# Shaping a nanobody against a dinitrogenase cofactor biosynthesis protein

The target, a dinitrogenase iron-molybdenum cofactor biosynthesis protein from the Terrabacteria group: MKIAVSAQGKSVEAAVDPRFGRCPYLVIVDTATMDAEGMDNPGALAGTGAGVAAAQIAADAGAEAVITGVVGPHAFEALSSGKIRAYGPAKGSVRDAVEQFQAGQLGELQQPNAPLHAGDRRHLT

The starting binder, a 118-residue nanobody: QVQLVESGGGLVQAGGSLRLSCVVSGSVPSRYVMGWYRQAPGKQRELVAAISSLGIIDYVDSVKGRFTISKDNAKKTVYLQMNSLKPEDTADYFCNLVPISNFNNDVWGQGTQVTVSS

A model of the two together, with the target as the first chain:
Amino acid sequence: MKIAVSAQGKSVEAAVDPRFGRCPYLVIVDTATMDAEGMDNPGALAGTGAGVAAAQIAADAGAEAVITGVVGPHAFEALSSGKIRAYGPAKGSVRDAVEQFQAGQLGELQQPNAPLHAGDRRHLT
Amino acid sequence: QVQLVESGGGLVQAGGSLRLSCVVSGSVPSRYVMGWYRQAPGKQRELVAAISSLGIIDYVDSVKGRFTISKDNAKKTVYLQMNSLKPEDTADYFCNLVPISNFNNDVWGQGTQVTVSS
Repeated sequence: MKIAVSAQGKSVEAAVDPRFGRCPYLVIVDTATMDAEGMDNPGALAGTGAGVAAAQIAADAGAEAVITGVVGPHAFEALSSGKIRAYGPAKGSVRDAVEQFQAGQLGELQQPNAPLHAGDRRHLT
Repeated sequence: QVQLVESGGGLVQAGGSLRLSCVVSGSVPSRYVMGWYRQAPGKQRELVAAISSLGIIDYVDSVKGRFTISKDNAKKTVYLQMNSLKPEDTADYFCNLVPISNFNNDVWGQGTQVTVSS
């Protein structure tokens, strides 16, 4: 099956990004072959709709699930609307997260695991 | 080149319903996010609802349960069904299309006014 990992870079050595819709990259992994492809997430810079855009990108790549750190209510709704399962919280590298997923060590999220404003980025940088 | 034309706005009493339409013409990208945005006088434009080319949907909290976004691919049209309208929903409503490959290449319609009287 194909899975998408929210990531801070395009390779399996990159750190997991904890934010699904706002991550700069998605790493698409085929768990049957372990082939991986890093993709930009251009929706990360969108003012709104970032979760819808990220979910569309994962779906277009054939992903049936995502691995991420936290999922807010809006990102969870977008993934559910796209029939994409969410797993986490993941930490470490993309490689670490995929290995944990294959070992059955990441739980499927049944609800958002971040508060409504967890991803609110005001004027901090 | 993509063009968006909104229609369906008007004056309605509180509790009433309207259906907005956005007709898409031209070279429509295969992968996109479309949305309805609104702007009241003196306010910033805000997202109301979004739908992707695959039908992935999200809403702003204030309209959940009252508004429904949908699309008809054969008619190249995106709809916003607005039920249980409140005076706070009064705004210009704009349709937007963003190609997923290039979020800097978005397209806007001209807008349609919705006025909800108490």

The site is mostly helical. One stretch of the target presents Val52, Ala53, Gln56 and Asp60, and another presents His74, Glu77, Ala78 and Ser81. The binder's CDR2 loop spans both, while CDR1, CDR3 and the framework add contacts nearby. Numbering runs sequentially along each chain and follows no antibody scheme.

All structures and outcomes here are computed rather than measured, with each effect drawn from a comparison of modelled interfaces. Each design is compared with its parent, the best design up to that point, and mutations always refer to the binder.

## The end of CDR2, beside the target's His74 and Glu77

Asp58→Asn is predicted to produce much looser binding than the parent. The binder's Asp58 packs against the target's His74 and hydrogen bonds to it, but also sits near the target's negatively charged Glu77. Asparagine removes that like-charge pairing while keeping nearly the same shape, yet the variant has no reliable pose. The carboxylate's value as a partner for histidine may outweigh any repulsion, and Asp58 stays.

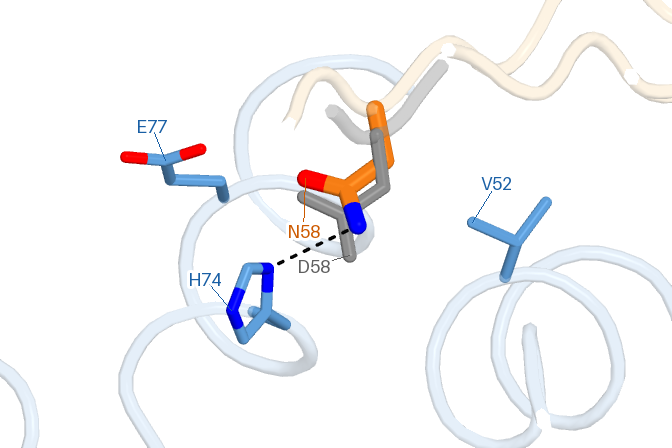
Asp58→Asn near the target's Val52, His74 and Glu77, with the old side chain in gray, the new one in orange and target residues in blue. Throughout, dashed lines are the polar contacts of just the one model drawn; the text follows the consensus of the predictions, so the two can differ.

After Tyr59→His, the binder is expected to gain affinity over the parent. Tyrosine makes a backbone hydrogen bond to the target's His74. Histidine keeps it and adds both backbone and side-chain hydrogen bonds to the target's Glu77. The shorter ring probably places a donor where the glutamate can use it. This design becomes the parent.

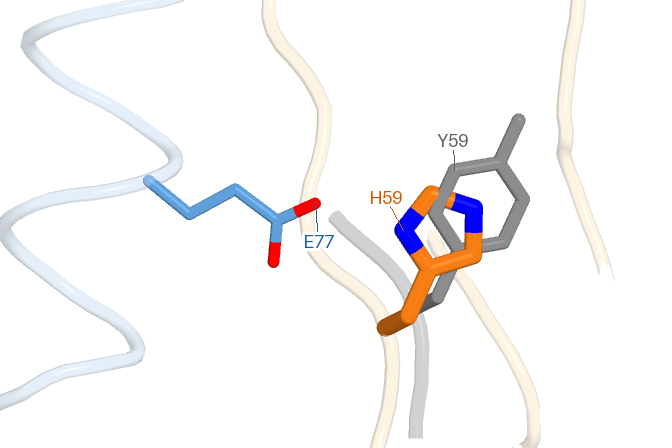
Tyr59→His with the target's Glu77.

## Across CDR2, between the target's helices

Modelling Ile56→Ala suggests far poorer binding. The binder's Ile56 nestles among the target's Val52, Ala55, Gln56, Ala78 and Gly82, bridging both helical stretches. With alanine, no convincing pose emerges. A lone methyl group presumably cannot fill this largely nonpolar hollow, so isoleucine is retained.

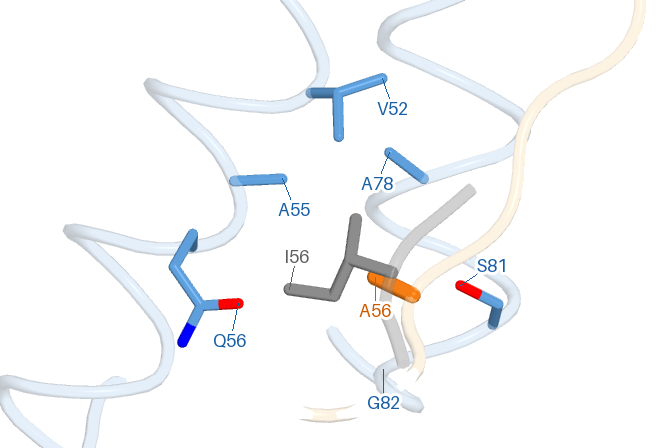
Ile56→Ala among the target's Val52, Ala55, Gln56, Ala78, Ser81 and Gly82.

Predicted binding strength for Leu54→His/Asp58→Thr is much lower than for the parent. Leu54 normally lies against the target's Gln56 and makes a backbone hydrogen bond to it, while Asp58 engages the target's His74. The double mutant has no dependable pose to inspect. Losing the aspartate again is a plausible cause, but the two effects cannot be separated, and neither mutation is kept.

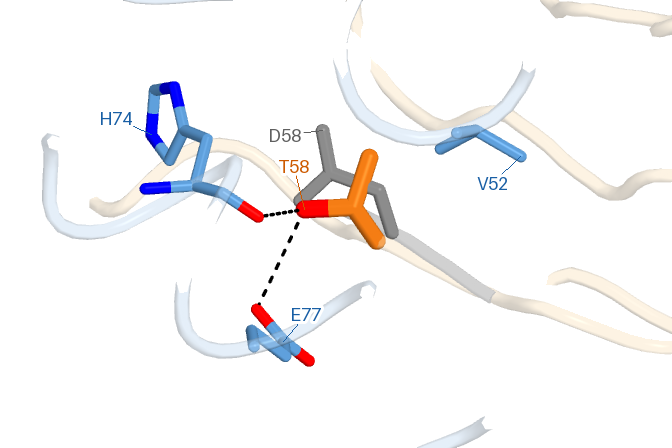
The Asp58→Thr mutation with the target's Val52, His74 and Glu77.

The Leu54→Gly/Ile57→Thr change seems to help predicted binding. Glycine gives up leucine's packing on the target's Gln56 but preserves the backbone hydrogen bond, while the binder's Ser53 loses its own bond to that glutamine. Threonine keeps isoleucine's backbone bond to the target's Ser81 and adds another through its hydroxyl. That new bond could contribute, as could glycine's freedom to bend the loop, though neither is tested alone. Both mutations carry forward.

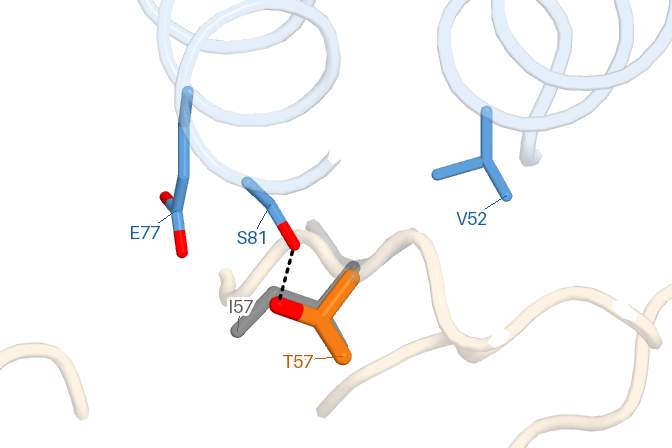
The Ile57→Thr mutation with the target's Val52, Glu77 and Ser81.

## CDR1 and CDR2 along the target's Gln56 helix

The computed binding call for Val33→Ala/Ser53→Asn is a loss. Val33, in CDR1, covers the target's Val52 and Ala53, whereas alanine makes no lasting contact. Asparagine packs against the target's Gln56, which serine only grazes. The lost hydrophobic contact may outweigh that addition, but the pairing leaves the cause open. The parent stands.

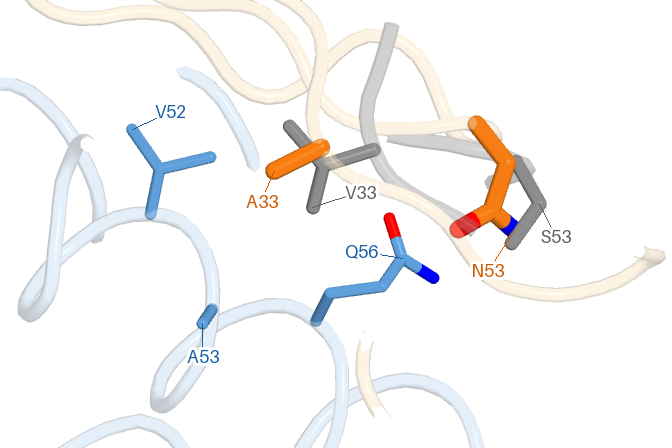
Val33→Ala/Ser53→Asn with the target's Val52, Ala53 and Gln56.

Ser53→His is predicted to give tighter binding than the parent. Where serine hardly reaches the target's Gln56, histidine rests against it and also hydrogen bonds to the target's Asp60. The ring appears to supply both useful surface and a donor long enough to reach the acid. His53 joins the parent.

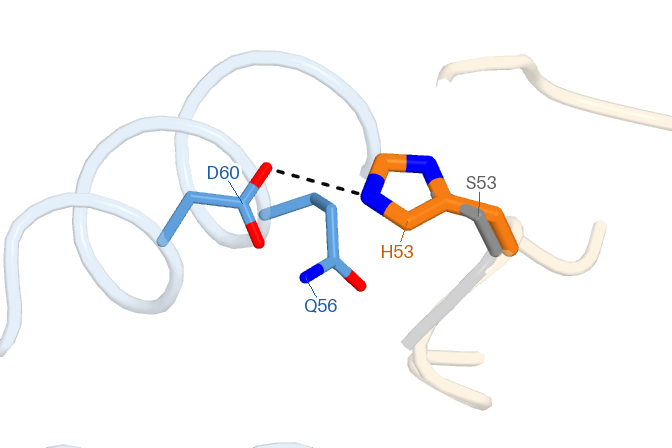
Ser53→His with the target's Gln56 and Asp60.

After Ser52→Ala, expected affinity is about the same as the parent's. Alanine still packs on the target's Gln56 but lacks serine's hydrogen bond to it, and the backbones of the binder's Gly55 and Ile56 bond to that glutamine instead. Elsewhere, the binder's Arg31 loses its salt bridge to the target's Asp60, and Thr57 loses its side-chain bond to the target's Ser81. The binder's Ile100 shifts from the target's Ile57 to Pro42. These exchanges seem to cancel, and serine stays.

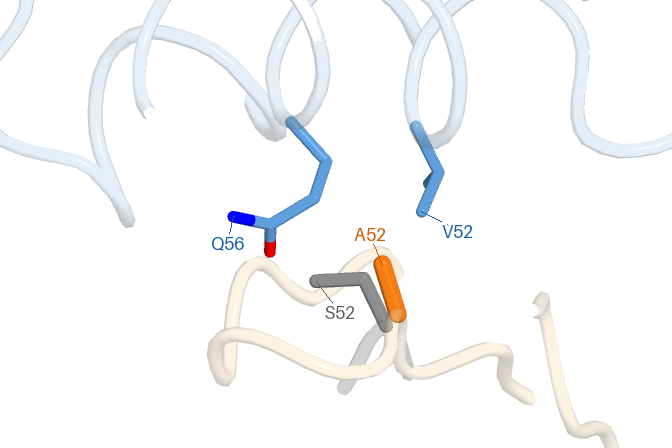
Ser52→Ala with the target's Val52 and Gln56.

## The CDR2 core and the CDR3 flank

Modelling Ile56→Gln/Asp58→His points to much poorer binding. Glutamine replaces the hydrocarbon that fills the hollow between the target's helices with a polar amide, and histidine removes the carboxylate facing the target's His74. No trustworthy pose results. Either mutation could be responsible, and both are dropped.

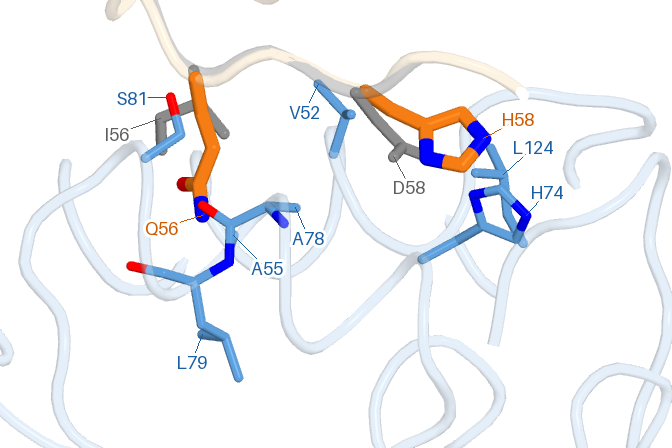
Ile56→Gln/Asp58→His laid onto the parent's pose, with target residues including Val52, Ala55, His74, Ala78 and Ser81.

Predicted binding strength for Phe103→Gln is roughly level with the parent's. This CDR3 phenylalanine lies across the target's Pro42, Gly43, Ala46 and Ala53. Glutamine holds no persistent contact, although the binder's Ile100 picks up the target's Ala53, perhaps compensating in part. A residue can evidently touch a broad patch without being essential to the prediction. With no gain, the parent keeps Phe103.

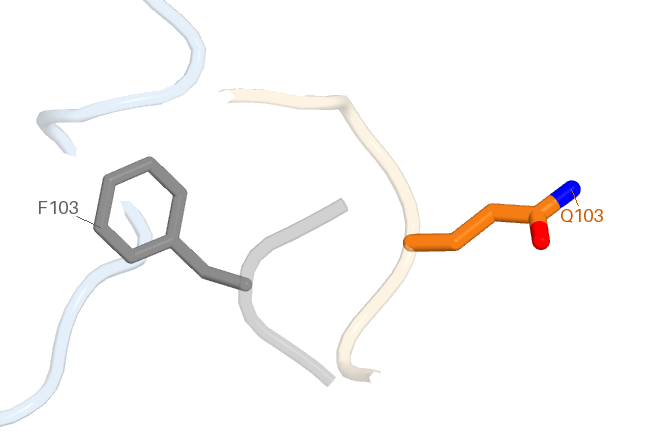
Phe103→Gln with the parent laid onto the new pose, and no target residue close enough to be drawn.

## Around the target's Val52 and Gln56

The Ser52→Pro change seems to hurt predicted binding badly. Proline packs against the target's Val52 and Gln56 but loses serine's hydrogen bond. The binder's Val33 also comes away from the target's Val52 and Ala53, and the salt bridge from its Arg31 to the target's Asp60 breaks. Since alanine is tolerated here, the missing hydroxyl is an unlikely explanation by itself. The rigid ring more likely disturbs how the loops sit, and it is not adopted.

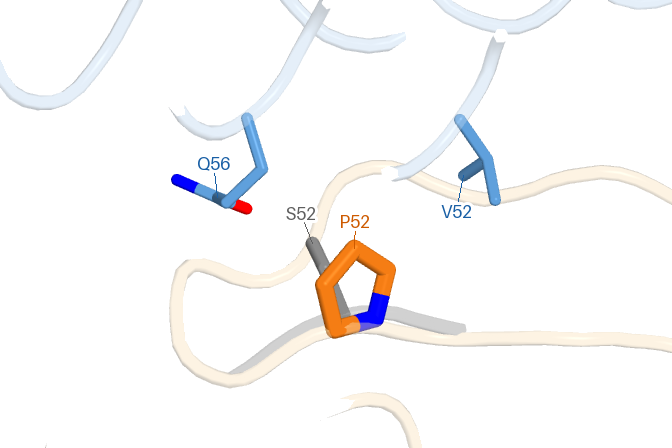
Ser52→Pro with the target's Val52 and Gln56.

The computed binding call for Gly54→Thr is a large loss. Threonine trades glycine's backbone hydrogen bond to the target's Gln56 for a side-chain bond and some packing. Next door, the binder's His53 loses its bond to the target's Asp60. Leucine kept the backbone bond in earlier designs, so the trouble may be threonine's branching close to the backbone, which tight turns often tolerate poorly. Glycine remains.

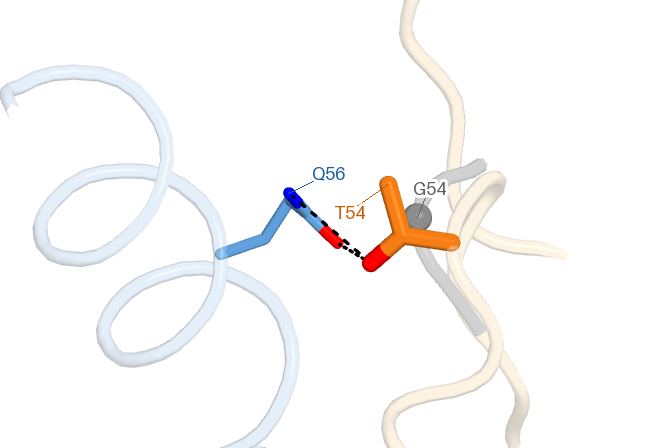
Gly54→Thr with the target's Gln56.

Ile56→Tyr is predicted to produce far looser binding than the parent. Tyrosine keeps contact with the target's Ala55, Gln56 and Gly82 and reaches Ala59 and Ile84, but leaves Val52 and Ala78. The binder's Thr57 also loses its side-chain bond to the target's Ser81. The long, flat ring seems to overshoot the hollow that isoleucine fits, so the parent is unchanged.

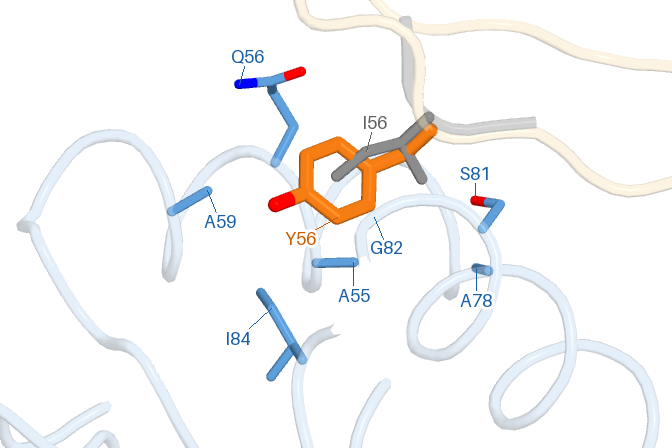
Ile56→Tyr among the target's Ala55, Gln56, Ala59, Ala78, Ser81, Gly82 and Ile84.

After Val33→Gly, the binder is expected to lose much of its affinity. Glycine has no side chain to cover the target's Val52 and Ala53, and the variant finds no reliable pose. This single mutation supports a role for valine's packing, although added backbone flexibility could also matter. Val33 is kept.

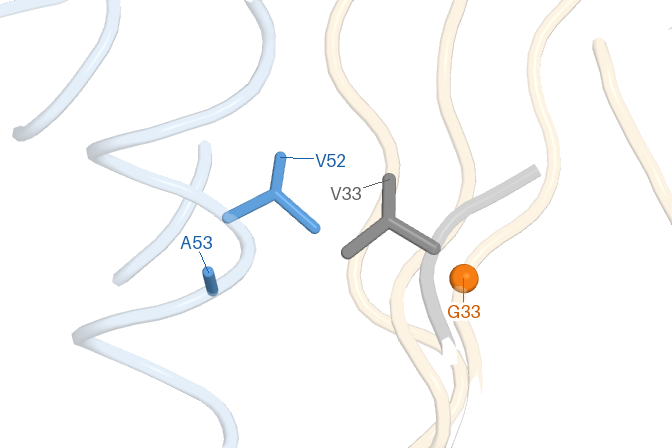
Val33→Gly laid onto the parent's pose, with the target's Val52 and Ala53.

Modelling Gly54→Val suggests much poorer binding. Valine packs on the target's Gln56 but forfeits the backbone hydrogen bond. The binder's His53 and Thr57 also lose their side-chain bonds to the target's Asp60 and Ser81, respectively. Valine branches as threonine does, which strengthens the inference that this shape distorts the turn. The mutation is discarded.

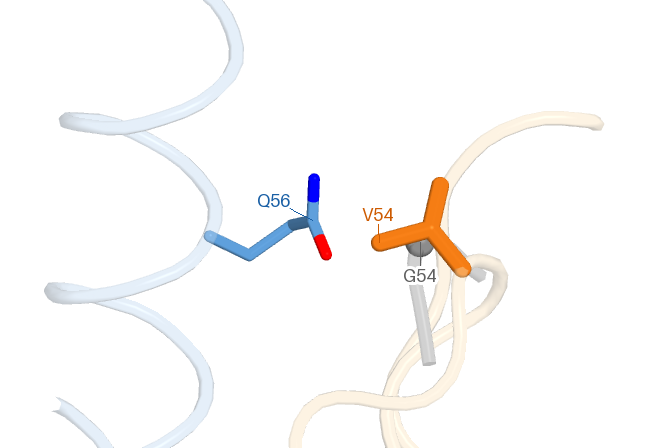
Gly54→Val with the target's Gln56.

## The whole interface

The best design carries Ser53→His/Leu54→Gly/Ile57→Thr/Tyr59→His, all in CDR2. It is predicted to bind far better than the starting nanobody, with a confidently modelled interface.

Its sequence: QVQLVESGGGLVQAGGSLRLSCVVSGSVPSRYVMGWYRQAPGKQRELVAAISHGGITDHVDSVKGRFTISKDNAKKTVYLQMNSLKPEDTADYFCNLVPISNFNNDVWGQGTQVTVSS

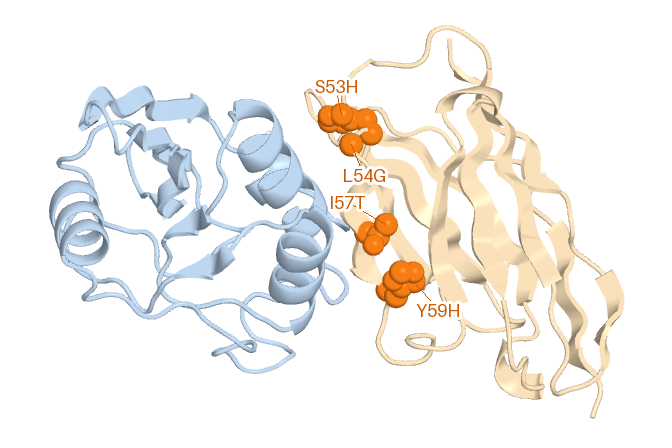
The complete complex, with the target in pale blue, the binder in pale orange and side chains that differ from the start as orange spheres.

## What this target wants from a binder

The predictions favor compact hydrophobic side chains at two binder positions: Ile56 in the hollow between the target's helices, and Val33 over the target's Val52 and Ala53. They also favor keeping Asp58 against the target's His74, despite the like charge nearby.

Around that core, the preference is for hydrogen-bond donors that reach their partners. The binder's His53 serves the target's Asp60, and His59 serves the target's Glu77. Thr57 bonds to the target's Ser81, though its benefit is seen only together with Gly54. Position 52 accepts serine or alanine, and Phe103 can give way to glutamine with little predicted change.

The models argue against shrinking Val33 or Ile56, putting tyrosine at 56, neutralizing Asp58, or placing proline at 52 or threonine or valine at 54. On this surface, they favor side chains that fit while leaving CDR2's existing hydrogen bonds in place.